Changing a minibinder against an anti-sigma factor antagonist

The target is an anti-sigma factor antagonist from the Bacteroidota/Chlorobiota group. The site is a mostly helical surface, with a hydrophobic patch bordered by positively charged side chains. Every structure and binding effect described here is computed, and none is measured.

Target sequence: MTQFLKIDNRDYLIITPGYKSIDASVSNEFKEKLINIIDEGNSYILIDLINVRYIDSIGLAGLISILKNTKDNGDIALSNLSETVKTYFRLTRMDRVFKLYNN

Starting binder sequence: SDEEIKIGMELAGIVKEAVDARRDKGEEVSVEETMEKIRDVLEENGVSEERIEKILEIAEEVLEEAFENIFDEKFVKIGVDSFFLRVLAYLN

Folding the sequences together gives this model.
């Protein structure tokens, strides 16, 4: 079930992937889903990572690719990062690239 | 793009190879030599000089830290990941 959250006067479509890990095995599938959502007109997306325990560099590279493609007319924000994922973002400086929330 | 990811992976591979050669084989691989390899790949792929300079700044930082912590495999892996991901943020 999809919901929206208003951030900075924009409606972000909330998606909650069921993956425990976002890595090479799911990265293409997840990118395709995000591209389809954007093509349907939802270029402001909040990805709720409540179920995600791990992200590797390939999975994160896919998210960076999508973020860069929306930079002029959209945004990809992330929420509910586990402590392990949050630490990985900090150590790789990806907390400076993505907007991070708790919702 | 897929092309940017491939370039980023190639550059990350250059960094990893330099660290492995120095750690595993005792080779005198310098930061400068590694940065020249990175520059060559970026030039071959048409990356602008402005972006090359920024990527080389990241590479220098990552290489210096990796060489200082060369036996800490987790630290080195995080450094290589950081380089890969940060390069993707700068490639268009």
């Amino acid at each position: 079930m999809t919901q929206f959250l208003k951030i900075d006067n924009r409606d972000y479509l909330i998606i909650t992937p069921g993956y425990k890990s976002i890595d090479a095995s799911v990265s293409n599938e997840f990118k395709e889903k995000l591209i389809n959502i954007i093509d349907e007109g939802n270029s402001y997306i909040l990805i709720d990572l409540i179920n995600v325990r791990y992200i590797d560099s390939i999975g994160l590279a896919g998210l960076i690719s999508i973020l860069k493609n929306t930079k002029d007319n959209g945004d990809i924000a992330l929420s509910n990062l586990s402590e392990t994922v949050k630490t990985y973002f900090r150590l790789t400086r990806m907390d400076r690239v993505f907007k991070l929330y708790n919702n | 793009s897929d092309e940017e990811i491939k370039i980023g992976m190639e550059l990350a591979g250059i960094v990893k190879e330099a660290v492995d050669a120095r750690r595993d084989k005792g080779e005198e691989v310098s930061v400068e030599e590694t940065m020249e390899k990175i520059r060559d790949v970026l030039e071959e792929n048409g990356v602008s000089e402005e972006r090359i300079e920024k990527i080389l700044e990241i590479a220098e930082e990552v290489l210096e830290e990796a060489f200082e912590n060369i036996f800490d495999e987790k630290f080195v892996k995080i450094g290589v990941d950081s380089f890969f991901l940060r390069v993707l943020a700068y490639l268009n």

The 92-residue binder meets the site mainly through its fourth helix. Each mutant is made from the working design, the best so far, and compared with it. Changes are always to binder residues.

If we introduce I78->V, S82->P and L91->I, the prediction is much looser binding. Binder I78 rests against target Y88 and L91, S82 touches target T92, and the backbone of binder L91 hydrogen-bonds to target K68. The mutant has no reliable placement. Valine shortens a contact residue, and proline may disrupt the fourth helix.

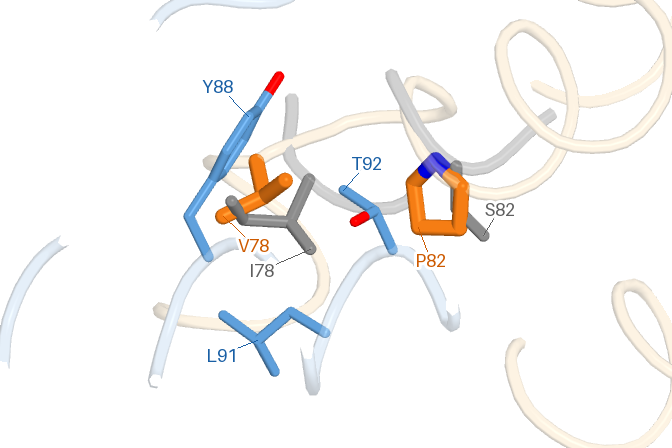
S82->P and I78->V near target Y88, L91 and T92, with old side chains gray, new ones orange and target residues blue. Dashes in these pictures mark polar contacts in a single prediction; the text follows the consensus of the predictions, so the two can differ.

Following D2->E, F84->R and R86->E, the binder is expected to bind far less tightly. D2 forms a salt bridge with target K31, F84 covers target S57, I58 and A61, and R86 lies against target R93. Reversing the charge at 86 could relieve repulsion, but arginine at 84 puts a charge on a largely nonpolar surface. No dependable complex emerges to separate these effects.

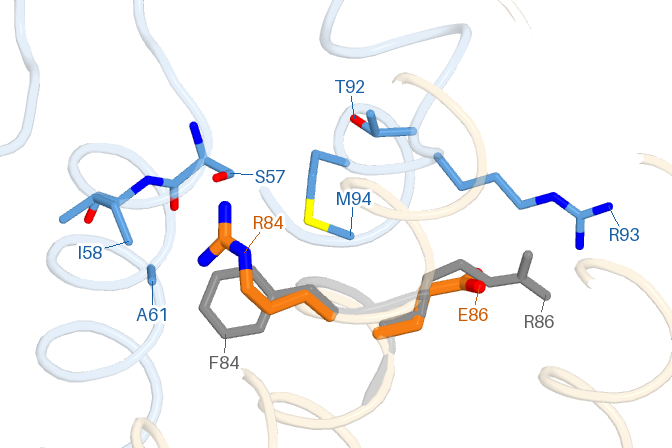
R86->E and F84->R laid onto the earlier pose, near target S57, I58, A61 and R93.

Put simply, E4->Q, D81->Y and S82->H make the binder stick much less tightly in the model. The first two remove acids with defined partners: E4 pairs with target K68, and D81 hydrogen-bonds to target Y88. Rings at 81 and 82 may also crowd the interface, though the mutant's position is uncertain.

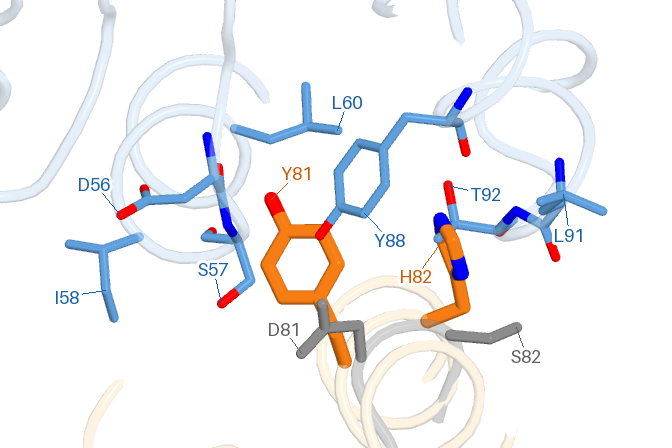
D81->Y and S82->H laid onto the earlier pose, near target S57, Y88, L91 and T92.

With E61->L, L85->F and L88->Y, we see much looser predicted binding. E61 forms a salt bridge with target R93, which leucine cannot do. L85 nestles among target S57, L60, A61, I64, T92 and M94, while L88 rests on target A61. Aromatic rings may be too bulky here, but no trustworthy pose shows this.

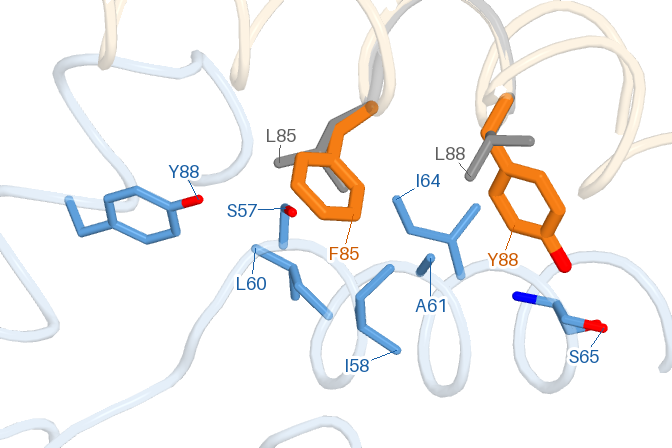
L85->F and L88->Y laid onto the earlier pose, near target L60, A61 and I64.

After D2->G, E61->D and S82->F, the binder is predicted to hold the target far less tightly. Glycine gives up the charge facing target K31, aspartate shortens the reach toward target R93, and phenylalanine adds bulk beside target T92. Any of these could explain why the mutant finds no convincing placement.

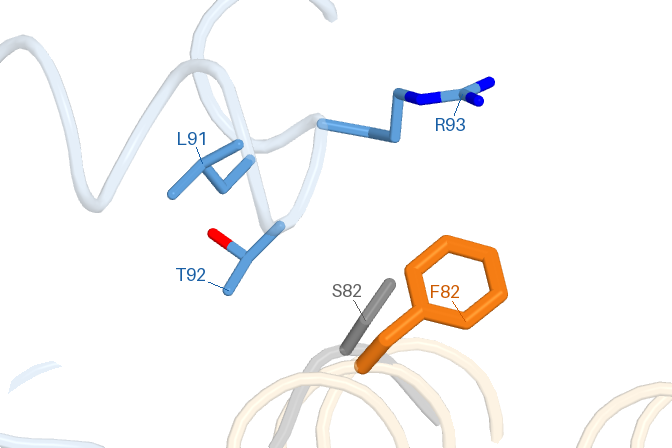
S82->F near target L91, T92 and R93.

In short, S82->T, F84->W and Y90->D weaken the predicted grip. T82 and W84 keep their predecessors' partners, and position 90 has no steady contact before or after. Binder I5 gains contact with target A61, and L88 with target I64, but D81 stops packing against target Y88. The larger side chains may shift how the helix sits.

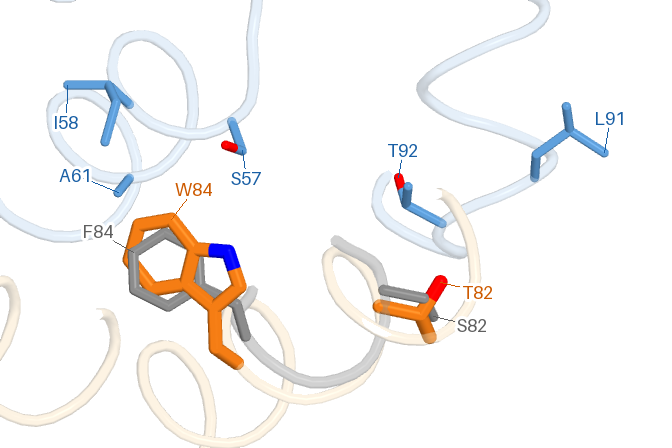
F84->W and S82->T near target S57, I58, A61 and T92.

If we introduce F84->H, L88->E and N92->E, we expect much looser binding. N92 only grazes target K68, but F84 and L88 both cover target A61. Making both polar probably costs hydrophobic packing, and the mutant cannot be placed with confidence.

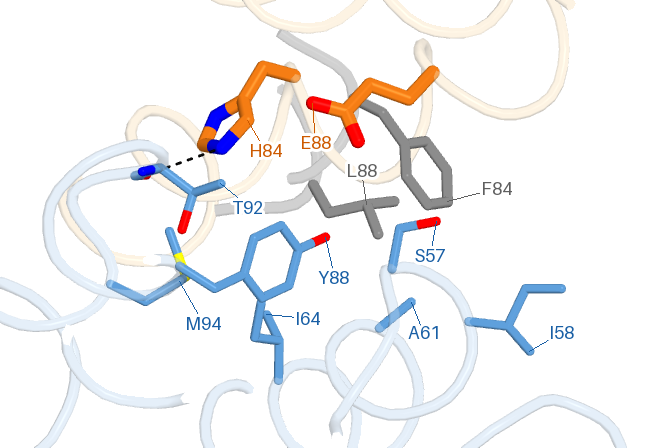
F84->H and L88->E near target I58, A61 and I64.

Following E61->Q, I78->L and D81->P, the modelled binder binds far less tightly. It also sits differently. Position 61 loses its salt bridge to target R93. L78 leaves target Y88 and L91 for I64, L67 and K68, and P81 meets target M94 instead of S57 and Y88. Proline cannot make aspartate's side-chain hydrogen bond and may distort the helix.

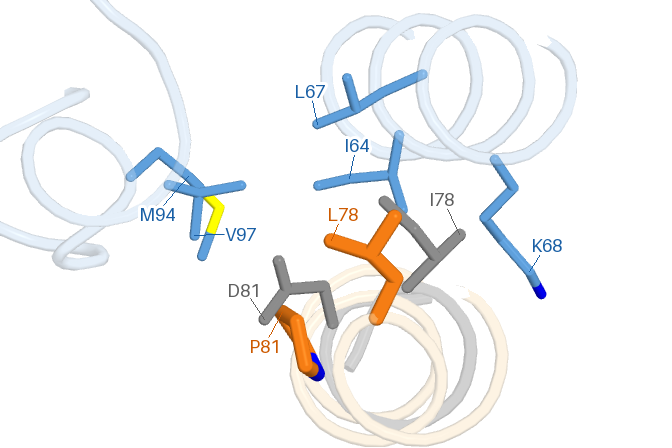
I78->L and D81->P, with the old binder laid onto the new pose, near target I64, L67, K68 and M94.

Put simply, S1->A, D81->W and S82->A make the binder stick far less well, by prediction. No reliable complex forms. S1 bonds to target S65 through a backbone hydrogen bond, which alanine could in principle keep, and A82 stays small. The likeliest suspect is tryptophan, a large ring replacing the acid that bonds to target Y88.

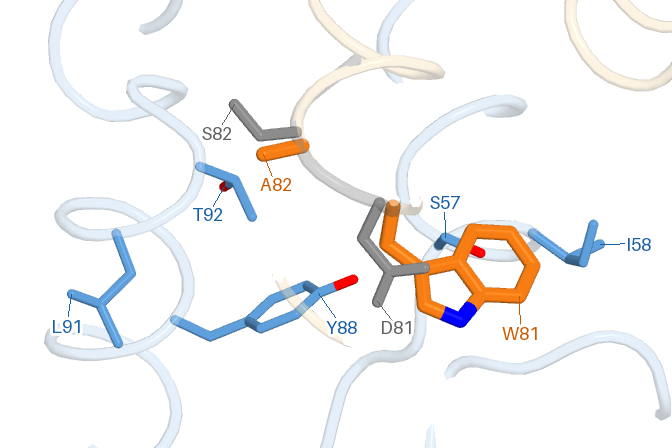
D81->W and S82->A laid onto the earlier pose, near target S57, Y88 and T92.

With D2->E, F84->N and A89->S, computed binding is much looser. Glutamate keeps the charge facing target K31, and A89 only brushes target I64 and K68. Asparagine, however, replaces the ring over target I58 and A61 with a small polar group, which may be why the pose becomes uncertain.

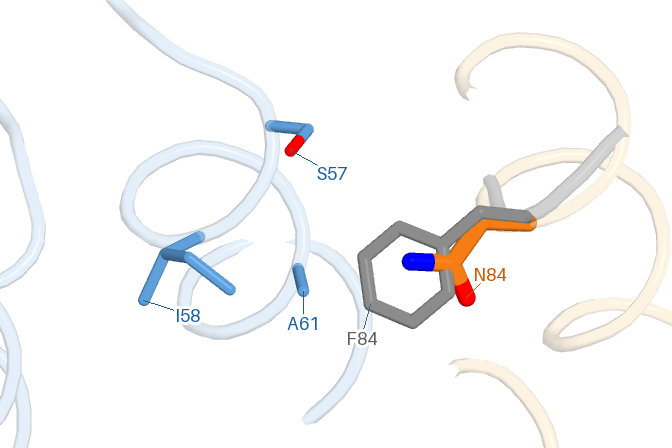
F84->N laid onto the earlier pose, near target S57, I58 and A61.

After S1->H, E4->W and S82->L, the binder is expected to bind much less tightly. Histidine adds bulk near target S65, tryptophan removes the charge paired with target K68, and leucine needs more room beside target T92. Without a dependable pose, the cause stays open.

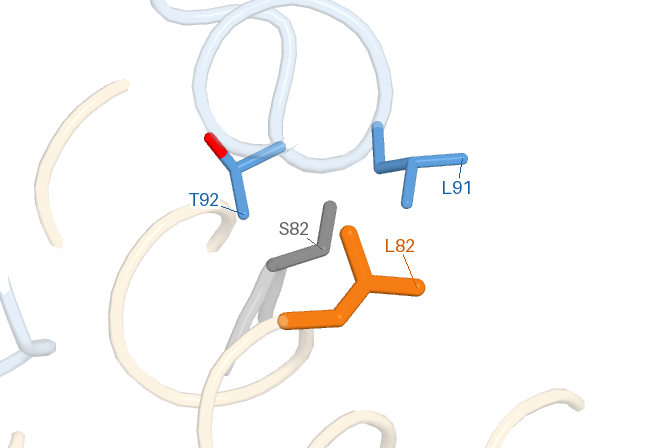
S82->L near target L91 and T92.

In short, M35->K, A66->L and A89->L greatly strengthen the predicted grip. Where A89 only brushed the target, L89 packs against target V97, and binder I5 gains contact with target A61. The longer side chain plausibly extends the hydrophobic interface. Positions 35 and 66, in the second and third helices, make no steady target contact but could help through the binder's fold. All three changes enter the working design.

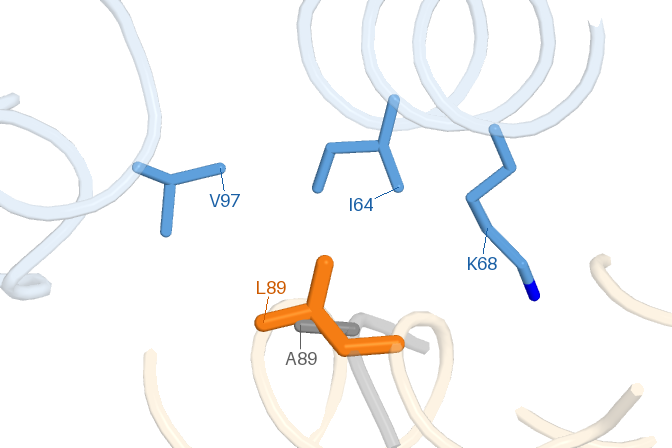
A89->L near target I64, K68 and V97.

If we introduce E61->N, I78->E and F84->W, the prediction is much looser binding. N61 loses the salt bridge to target R93, and E78 keeps target L91 but loses Y88, bringing a charge to a hydrophobic contact. W84 retains its partners, yet binder D81 stops packing on target Y88, as in the earlier W84 mutant. That repetition hints that tryptophan disturbs its neighbor.

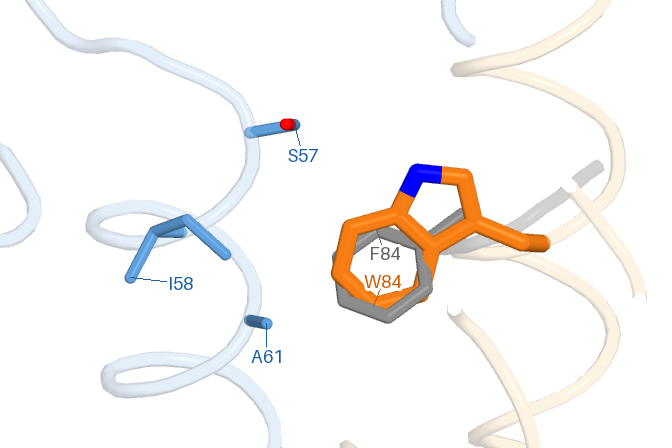
F84->W near target S57, I58 and A61.

Following F84->Y, L89->F and N92->A, the binder is predicted to bind far less tightly. F89 keeps target V97 and adds packing and a backbone hydrogen bond with target K68, which position 92 touches before and after. But Y84 loses target I58, and the first helix loses both salt bridges, from D2 and E4, along with the I5 contact. The larger rings may push that helix away.

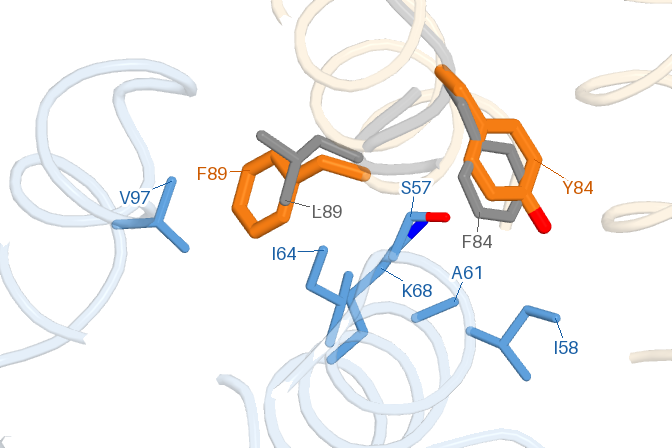
L89->F and F84->Y near target I58, A61, K68 and V97.

Put simply, E28->N, F75->V and V87->A make the binder stick more tightly in the model. Position 28 lies in a loop and the other two in the fourth helix. None touches the target steadily before or after, so their contacts do not explain the gain. Alanine favors helices, and an indirect effect on the fold is possible. All three changes join the working design.

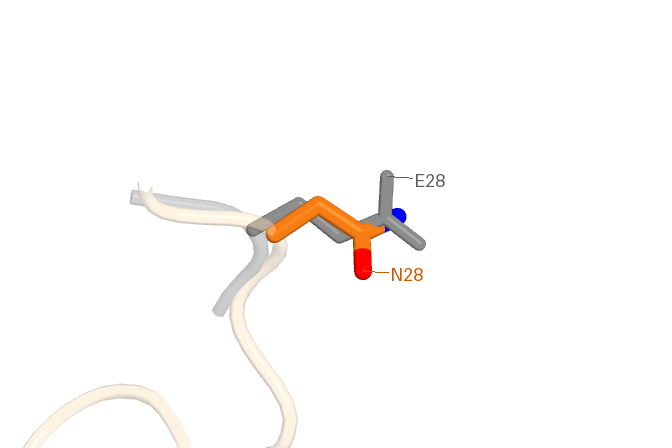
E28->N, with no target residue close enough to be drawn.

With S1->T, L89->N and N92->E, we see much looser predicted binding. T1 loses the backbone hydrogen bond to target S65, and polar N89 only skims target V97, where leucine packed. N92 hydrogen-bonds to target K68 in the working design, whereas E92 makes no steady contact despite its complementary charge.

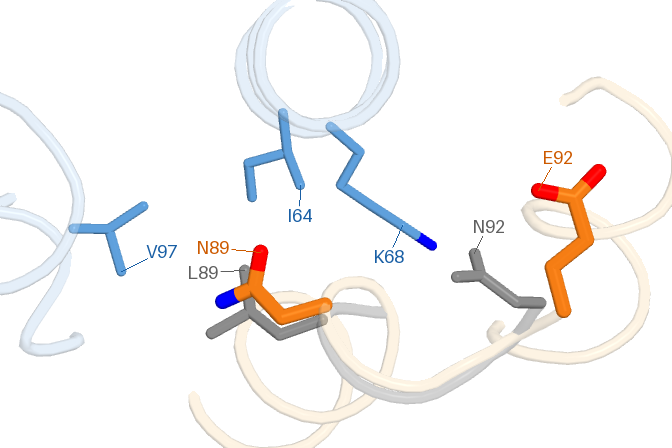
L89->N and N92->E near target I64, K68 and V97.

The best design overall carries E28->N, M35->K, A66->L, F75->V, V87->A and A89->L. It has a confidently modelled interface and is predicted to bind far more tightly than the start.

Final binder sequence: SDEEIKIGMELAGIVKEAVDARRDKGENVSVEETKEKIRDVLEENGVSEERIEKILEIAEEVLEELFENIFDEKVVKIGVDSFFLRALLYLN

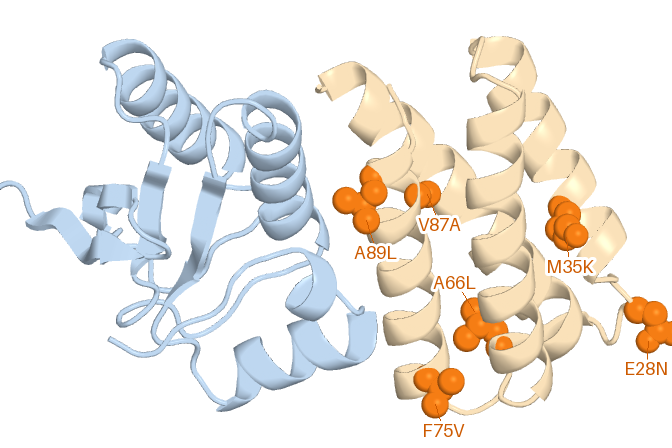
The final complex, with the target pale blue, the binder pale orange and side chains that differ from the start as orange spheres.

Since every mutant combines changes, preferences at single positions are inferences. The predictions favor a hydrophobic face on the binder's fourth helix: I78 against target Y88 and L91, F84 over target I58 and A61, L85 at the center, L88 on target A61 and L89 reaching target V97. Within that face, they favor a small serine at 82 and an aspartate at 81 to hydrogen-bond with target Y88.

Around the edge, they favor binder acids D2, E4 and E61 opposite target K31, K68 and R93, with hydrogen bonds from S1 to target S65 and from N92 to target K68. They argue against proline in the contact helix, polar replacements for its hydrophobic contact residues, larger rings at 84, 85, 88 or 89, and added bulk at 81 or 82.